# Side-chain swaps in a minibinder against a Bacteroidota cupin

The target was a cupin type-2 domain-containing protein from Bacteroidota, and the sequence used may represent just one domain of it.

Target sequence: MPSPFILKPAECRNGKPLDVLGMPVYVKTTGSDTGNQLSIFIAEYKKNQGPPLHTHDVDETFYVLEGEHIFQAGDERFFGKPGDVVFIPRNTVHTTLCITDMGKLLFTVNPTGPVEKIFEKLDAYTSMPSVEEVVRVHEELGLKIVGPPITQ

The site spanned strands, loops and helices of the target. It included a pocket lined by His54, His94, Phe107 and Phe119, a loop running from Tyr125 to Ser130, and stretches around Asp19 and Asn48. The binder was an 89-residue miniprotein that met this site with its first two helices and its C-terminal loop.

Starting binder: GPEDQEFLFNLLNASSFYLRKDGSNSPDIQAARRALDDAWAYYNRAGDDVDLDALSEDDRRAYDILLAFLKEKGMTKEKIAVNRVSAAI

This is the structural model for those sequences.
Amino acid sequence: MPSPFILKPAECRNGKPLDVLGMPVYVKTTGSDTGNQLSIFIAEYKKNQGPPLHTHDVDETFYVLEGEHIFQAGDERFFGKPGDVVFIPRNTVHTTLCITDMGKLLFTVNPTGPVEKIFEKLDAYTSMPSVEEVVRVHEELGLKIVGPPITQ
Amino acid sequence: GPEDQEFLFNLLNASSFYLRKDGSNSPDIQAARRALDDAWAYYNRAGDDVDLDALSEDDRRAYDILLAFLKEKGMTKEKIAVNRVSAAI
Repeated sequence: MPSPFILKPAECRNGKPLDVLGMPVYVKTTGSDTGNQLSIFIAEYKKNQGPPLHTHDVDETFYVLEGEHIFQAGDERFFGKPGDVVFIPRNTVHTTLCITDMGKLLFTVNPTGPVEKIFEKLDAYTSMPSVEEVVRVHEELGLKIVGPPITQ
Repeated sequence: GPEDQEFLFNLLNASSFYLRKDGSNSPDIQAARRALDDAWAYYNRAGDDVDLDALSEDDRRAYDILLAFLKEKGMTKEKIAVNRVSAAI
């Protein structure tokens, strides 16, 4: 088991923040820290940024740190503001969308699942990958993309 | 048409990628990105009526700045047209 630790806002467990297709992601707790039971991230968003519609076999919880965001889960839309918590059970098709000039979400996955590794692979690109390459990376690691990013 | 709306979205998305990767903080490019982001609600609602040849003068200027920026990065119009990428979370 790792020793207890504290991270300042700009610090990450394994060095500098990841650059996930233009989205900064701060890894705050890794699968290695928790025996793959939990991973914790903070991501920064610009207006109109959000992932494609997707599903994964891990539960996900969002805590809104900054800005306002739409969360789509199945047929429901939630509007989140700083301090709000959104829980998305595993195998729910979902996505998020930042609707303010900037936004910041803390999110957790339990168990760790594929997300941490996916972010690491996407951080490595220095030229913008194709949609097909991005889909392939996700699906190889067990995360299914099922639709495009949403719009307001 | 719908191809024009999609192209505008892809332009904004790719611009974010390269602004992050290259550390480019040119005020002109940042302002252009913001200008089109602020207008995006309009273009999203316009749907099939989006016409890249009929943008307002201000939106045209921002569009041209971002397009030139992306061309320097090797993102041709053809690549932008087909490349809607984002990471799942």

All structures and changes in binding described here came from computation, with nothing measured at the bench. Each mutant carried one swap, chosen by a script, and was compared with the baseline, meaning the best design up to that point.

## 1. Asn83 to Tyr

Swapping the binder's Asn83 to Tyr made the modelled interface deteriorate sharply. In the C-terminal loop, Asn83 had hydrogen-bonded to the backbone of the target's Pro129 and Val131. With Tyr there, the binder could not be placed on the target with confidence. A short amide can donate and accept hydrogen bonds close to its own main chain, and a long aromatic side chain probably could not fit the same space. The starting design remained the baseline.

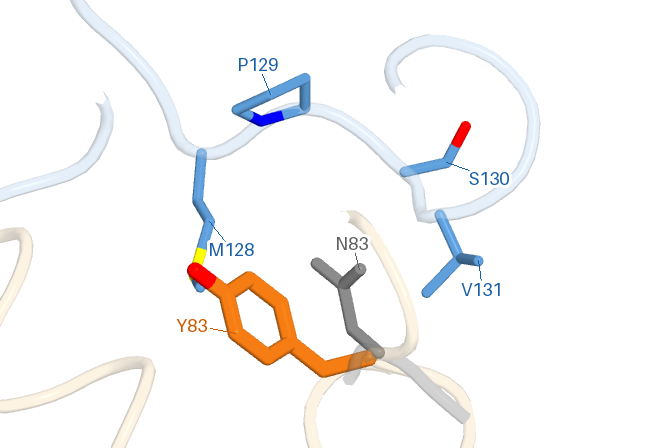
Asn83 to Tyr, overlaid on the baseline pose, with the old side chain in gray, the new one in orange and the target's Met128, Pro129, Ser130 and Val131 in blue. These views use one predicted model apiece and draw its polar contacts as dashes; a bond that most other predictions lack is treated as absent in the text.

## 2. Phe17 to His

With Phe17 changed to His, predicted affinity rose substantially. Phe17, in the binder's first helix, had packed against the target's Leu21, Thr126, Ser127 and Met128. His17 still lay against Met128, reached Tyr125, and formed hydrogen bonds to the target's Asp19 and the backbone of Thr126. The likely advantage was that imidazole kept a flat ring for packing while offering nitrogens to polar groups that Phe could not satisfy.

Elsewhere, the binder's Phe9 and Asn13 engaged the target's Gln49, and its Arg20 formed a salt bridge with the target's Asp19. The binder's Asp38 also no longer sat close to the like-charged Asp101 of the target, although its Lys21 lost a hydrogen bond to the target's Tyr125 backbone. This mutant became the baseline.

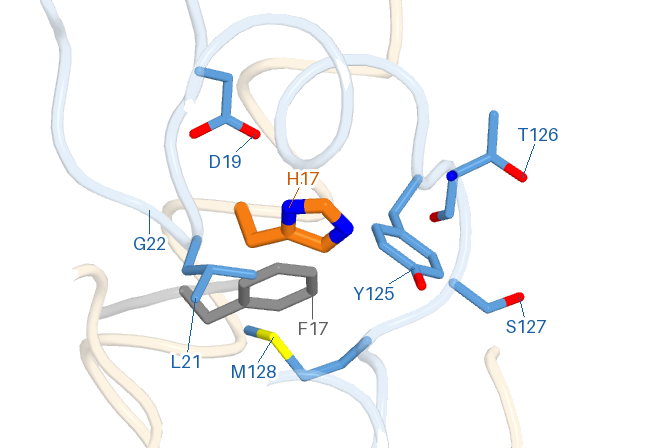
Phe17 to His, with target residues including Asp19, Leu21, Tyr125, Thr126 and Met128.

## 3. Phe9 to Met

The swap of Phe9 to Met was expected to reduce affinity. Both side chains packed from the binder's first helix against the target's Asn48 and Gln49, so the local contacts did not explain the result. A rigid ring may have covered these amides better than a flexible chain did. Farther away, the backbone of the binder's Ile89 lost its hydrogen bonds to the target's His54 and His94, though its side chain picked up the target's Met23. Phe9 was kept.

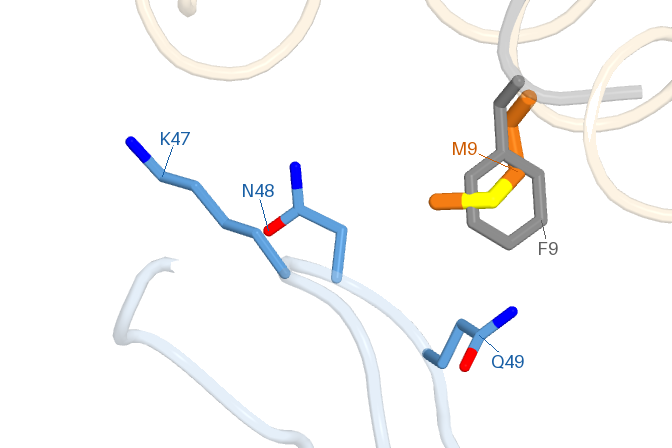
Phe9 to Met beside the target's Lys47, Asn48 and Gln49.

## 4. Ile89 to Phe

Changing Ile89 to Phe improved the modelled interface. This was the binder's last residue, seated in the target's pocket. In the baseline, Ile89 had packed against the target's Phe62, Phe107 and Phe119, while its backbone hydrogen-bonded to His54 and His94. Phe89 kept the target's Phe107, Phe119 and His54 as partners, gave up Phe62 and His94, and reached Val115. The ring plausibly suited this hydrophobic wall better than Ile, which branches right next to the backbone.

The binder's Ser16 and Asn83 also gained hydrogen bonds to the target's backbone at Gly22 and Val131, respectively, while its Arg20 lost the salt bridge to the target's Asp19. The new baseline carried both His17 and Phe89.

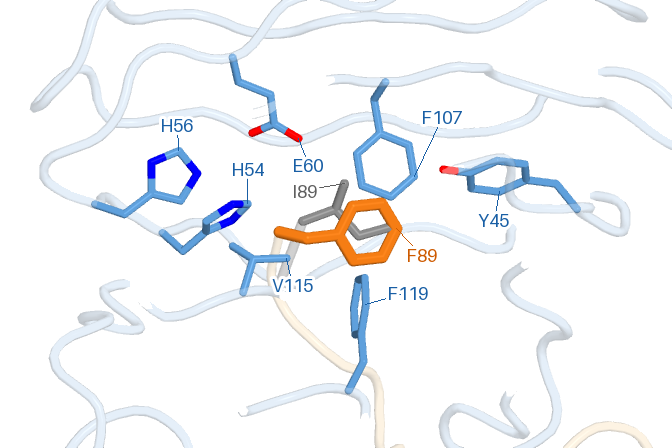
Ile89 to Phe among target residues including His54, Phe107, Val115 and Phe119.

## 5. Ala14 to Trp

Predicted affinity fell when Ala14 was swapped to Trp. Ala14, in the first helix, had only grazed the target's Met128, and Trp14 packed against it. However, neighbours along the binder's helix lost contacts: Phe9 with the target's Asn48, Asn13 with Gln49, and Ser16 with the Gly22 backbone. New contacts, including the binder's Asn13 bonding to the target's Leu21 backbone, apparently did not compensate. The bulky indole may have nudged the helix out of position, and the swap was dropped.

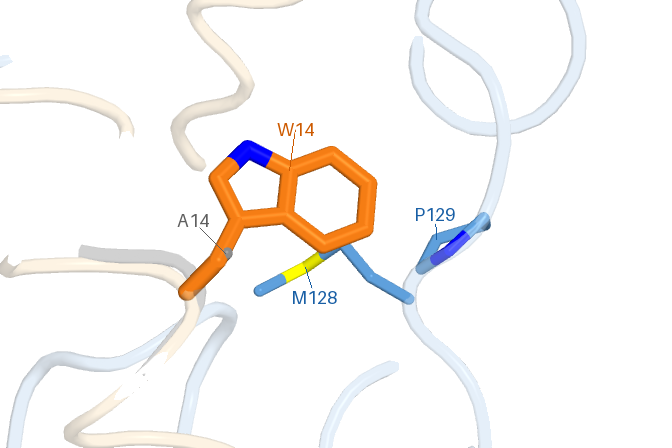
Ala14 to Trp next to the target's Met128 and Pro129.

## 6. Trp40 to Arg

Trp40 to Arg was expected to hurt binding badly. In the baseline, Trp40 of the second helix rested against the target's Lys46, whereas the mutant had no reliable bound arrangement. An indole offers a broad face to the long side chain of lysine. Arg would have removed that face and put a positive charge near the target's Lys46 and Lys47, either of which could account for the result. Trp40 stayed.

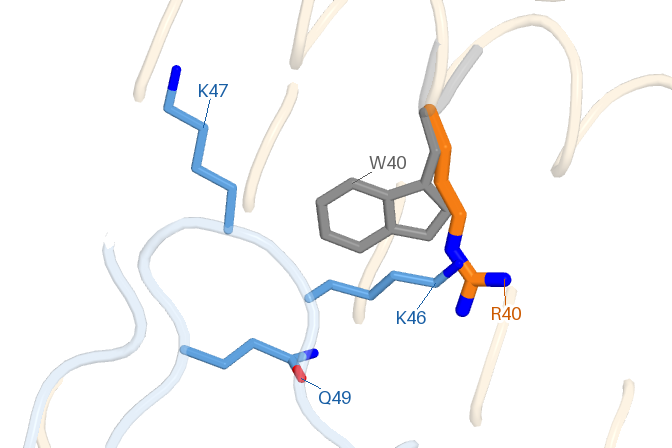
Trp40 to Arg, overlaid on the baseline pose, with the target's Lys46, Lys47 and Gln49.

## 7. Ala14 to Val

Swapping Ala14 to Val left predicted affinity essentially unchanged. Val14 turned Ala's glancing touch on the target's Met128 into proper packing. Meanwhile, the binder's Met75 lost its own contact with that residue, and its Asn83 lost the hydrogen bonds to the target's Pro129 and Val131 backbone. Taken with the Trp mutant, this suggested room for a modest side chain but no net benefit from more contact with the target's Met128. The baseline retained Ala14.

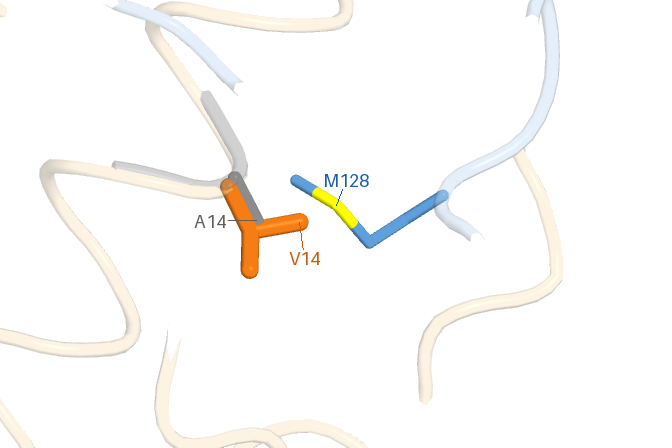
Ala14 to Val alongside the target's Met128.

## 8. Ser26 to Thr

After the swap of Ser26 to Thr, predicted affinity decreased steeply. Ser26 lay in the loop between the binder's first two helices and had no persistent contact with the target, yet the mutant yielded no trustworthy pose. The contacts did not explain this. The added methyl group might have disturbed the loop and thus the arrangement of the helices, but that was conjecture. Ser26 was kept.

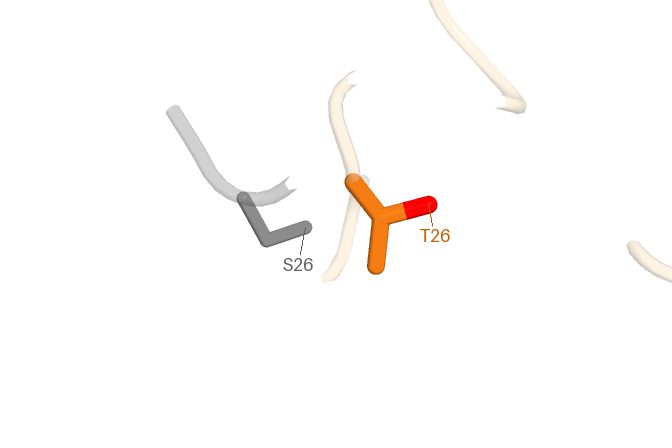
Ser26 to Thr, overlaid on the baseline pose, with no target residue near enough to be drawn.

## 9. Phe89 to Leu

With Phe89 swapped to Leu, the modelled interface held roughly steady. Like Phe, Leu89 packed against the target's Phe107 and Phe119. It lacked the Val115 contact and the backbone hydrogen bond to His54, and instead lay against the target's His54 and Glu60. The binder's neighbouring Ala88 came away from the target's Pro52.

The pocket therefore did not seem to require an aromatic ring. Leu and Phe both branch farther from the backbone than Ile does, so shape may have mattered more than size. With no clear gain, Phe89 remained in the baseline.

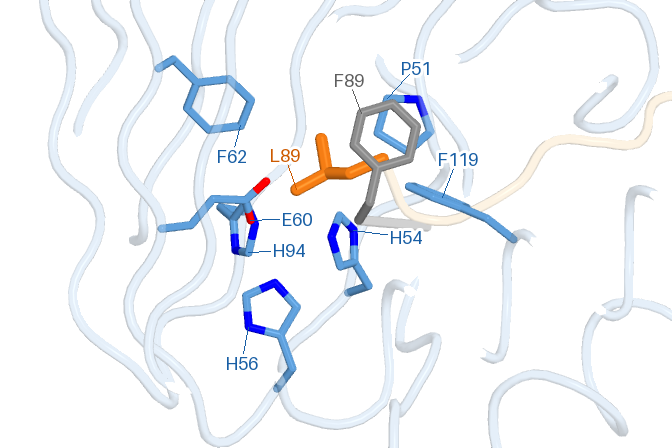
Phe89 to Leu among target residues including His54, Glu60, Phe62, His94 and Phe119.

## 10. Ser86 to Ala

Ser86 to Ala was expected to make little difference to affinity. In the C-terminal loop, the Ser86 hydroxyl had hydrogen-bonded to the backbone of the target's Gly50. Ala86 only brushed that residue and others nearby, including Leu21, Pro51 and Pro52. The binder's Ser16 and Asn83 lost their bonds to the target's Gly22 and Val131, while its Phe89 gained contact with the target's Met23. The hydroxyl appeared dispensable, perhaps because its hydrogen bond only repaid the cost of shedding water. The baseline was unchanged.

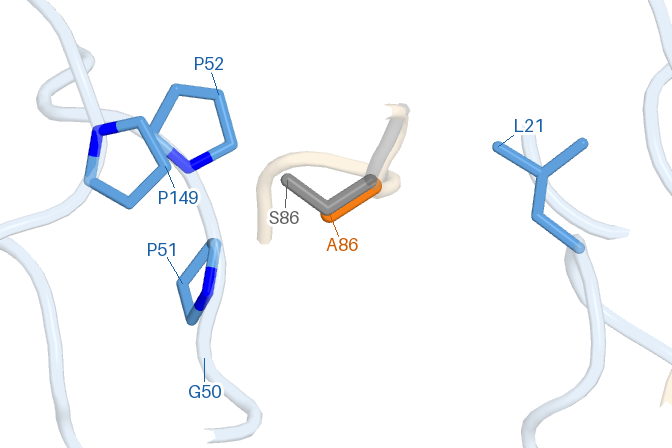
Ser86 to Ala with the target's Leu21, Gly50, Pro51, Pro52 and Pro149.

## 11. Asn44 to Arg

The swap of Asn44 to Arg brought a large fall in predicted affinity. Asn44, in the second helix, had packed against the target's Asp101 in the baseline, but no dependable complex emerged with Arg. Charge alone would have suggested a salt bridge to that aspartate. The long side chain may instead have been crowded, or repelled by the target's nearby Lys47, though neither idea could be checked without a pose. Asn44 was retained.

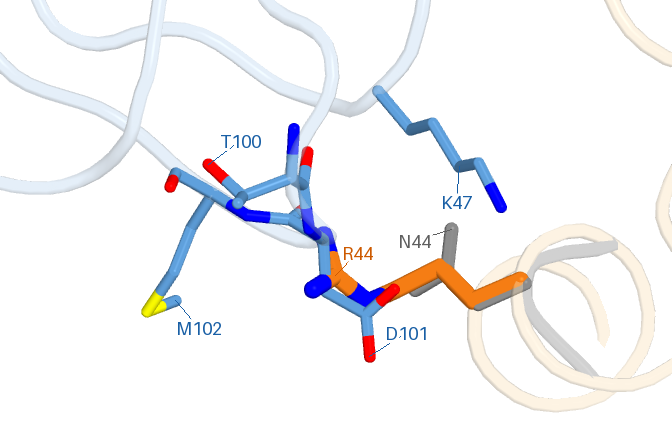
Asn44 to Arg, overlaid on the baseline pose, near the target's Lys47, Thr100, Asp101 and Met102.

## 12. His17 to Gln

Changing His17 to Gln was expected to reduce affinity greatly. In this baseline, His17 hydrogen-bonded to the target's Asp19 and the backbone of Ser127, and packed against Tyr125 and Met128. The Gln mutant could not be docked convincingly. Gln can form hydrogen bonds but has no ring, while the original Phe had a ring but no polar atoms in its side chain. His probably outperformed both by combining those features in a compact, rigid shape, and it stayed.

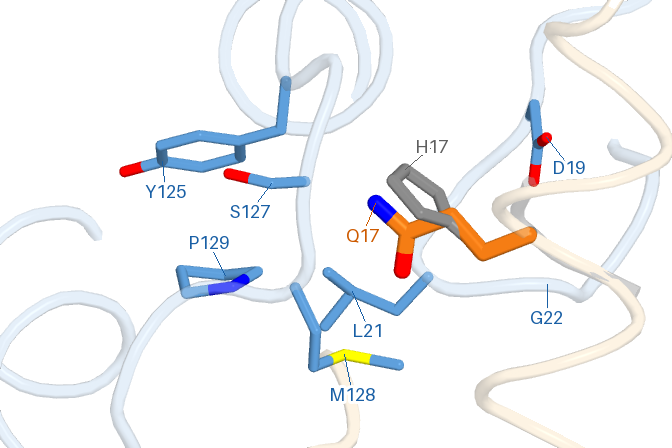
His17 to Gln, overlaid on the baseline pose, with target residues including Asp19, Tyr125, Ser127 and Met128.

## 13. Asn13 to Lys

The modelled interface deteriorated markedly when Asn13 was swapped to Lys. From the first helix, Asn13 had hydrogen-bonded to the target's Gln49. Lys13 lost that bond and merely skimmed the target's Leu21, Gly22, Gln49 and Met128. The binder's Ser16, His17 and Asn83 also lost hydrogen bonds to the target's backbone, although Phe89 gained contact with the target's Met23. A long, charged side chain without an acidic partner likely fitted poorly where a neutral amide had paired with another amide. The swap was not carried forward.

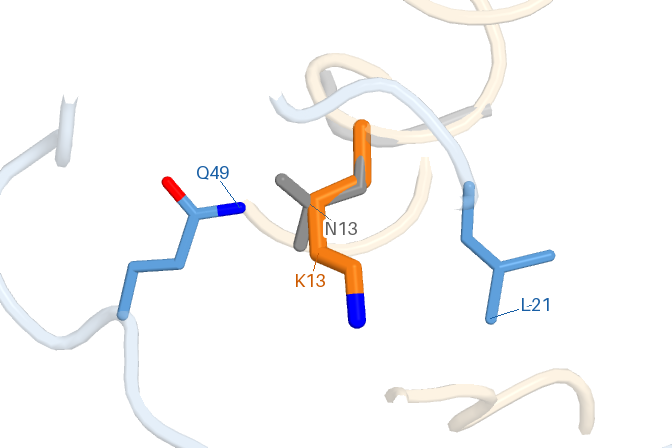
Asn13 to Lys with the target's Leu21 and Gln49.

## 14. Tyr43 to Ala

Tyr43 to Ala was expected to hurt binding severely. Tyr43 had reached from the second helix to hydrogen-bond with the target's Asn48, and with Ala the binder's placement became uncertain. The swap removed hydroxyl and ring together, so the cause could have been the missing bond, lost packing within the binder, or both. Tyr43 was kept.

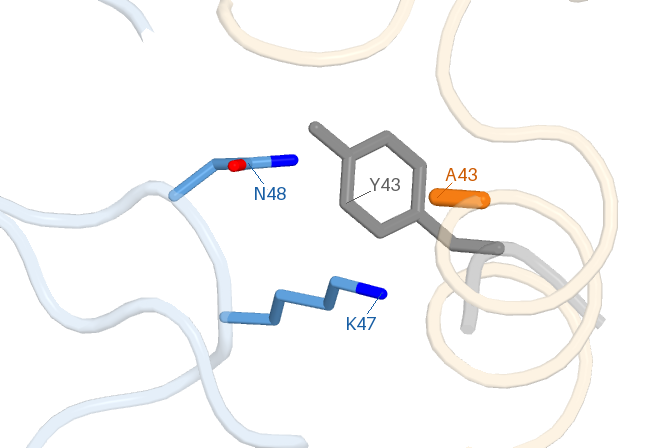
Tyr43 to Ala, overlaid on the baseline pose, beside the target's Lys47 and Asn48.

## 15. Arg20 to Ile

Predicted affinity barely moved when Arg20 was changed to Ile. In the first helix, Arg20 had packed against the target's Asp19 and Pro24, with no salt bridge in this baseline. Ile20 packed against the target's Asp19 and Gly22. The binder's Lys21 gained a hydrogen bond to the target's Tyr125 backbone, while His17 lost its bond to the Ser127 backbone. The position seemed to contribute through packing more than charge, and the baseline kept Arg20.

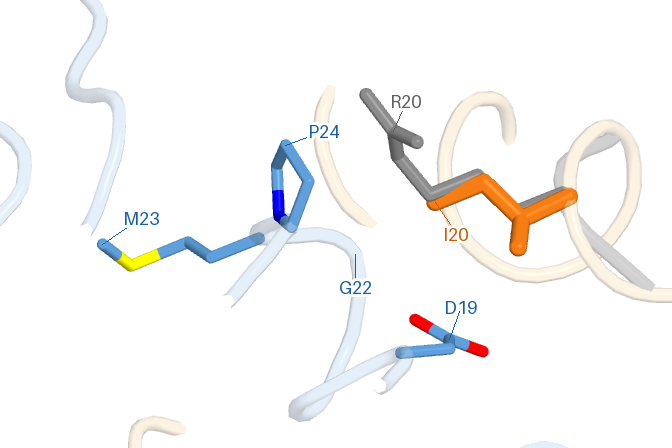
Arg20 to Ile with the target's Asp19, Gly22, Met23 and Pro24.

## The best design

The best design carried two swaps, Phe17 to His and Ile89 to Phe. Its predicted affinity was far higher than that of the starting binder, and its interface was modelled with confidence.

Final binder: GPEDQEFLFNLLNASSHYLRKDGSNSPDIQAARRALDDAWAYYNRAGDDVDLDALSEDDRRAYDILLAFLKEKGMTKEKIAVNRVSAAF

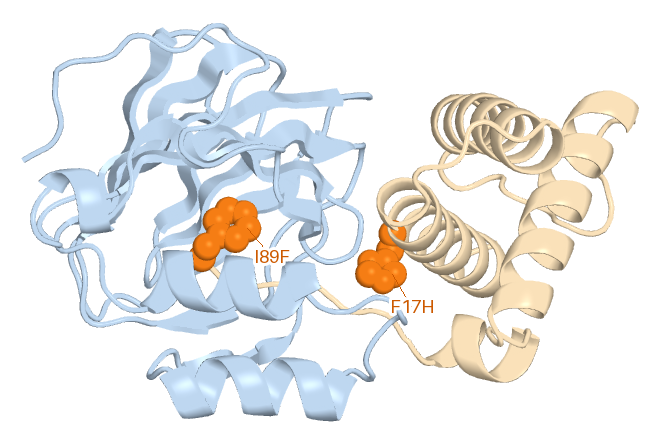
The whole final complex, with the target in pale blue, the binder in pale orange and the side chains that differ from the start as orange spheres.

## What this target wants from a binder

The predictions favored a polar ring at binder position 17, where His bridged the target's Asp19 and its loop around Met128. At position 89 they favored a hydrophobic side chain against the target's Phe107 and Phe119, with Phe ahead of Ile and Leu about level with Phe.

They also favored short amides at binder positions 13, 44 and 83, facing the target's Gln49, Asp101 and Pro129 to Val131 backbone, respectively. Aromatic residues were preferred at binder positions 9, 40 and 43, along the target's Lys46 to Gln49 stretch. Each of these preferences rested on a single alternative. The binder was more forgiving elsewhere, accepting Val at 14, Ile at 20 and Ala at 86 without a clear gain.

The swaps to avoid, according to the predictions, were those that put long positive side chains at binder positions 13, 40 or 44, added large rings at 14 or 83, or removed the ring at 9, 17 or 43. They also favored leaving the binder's Ser26 alone, even though it had no lasting contact with the target.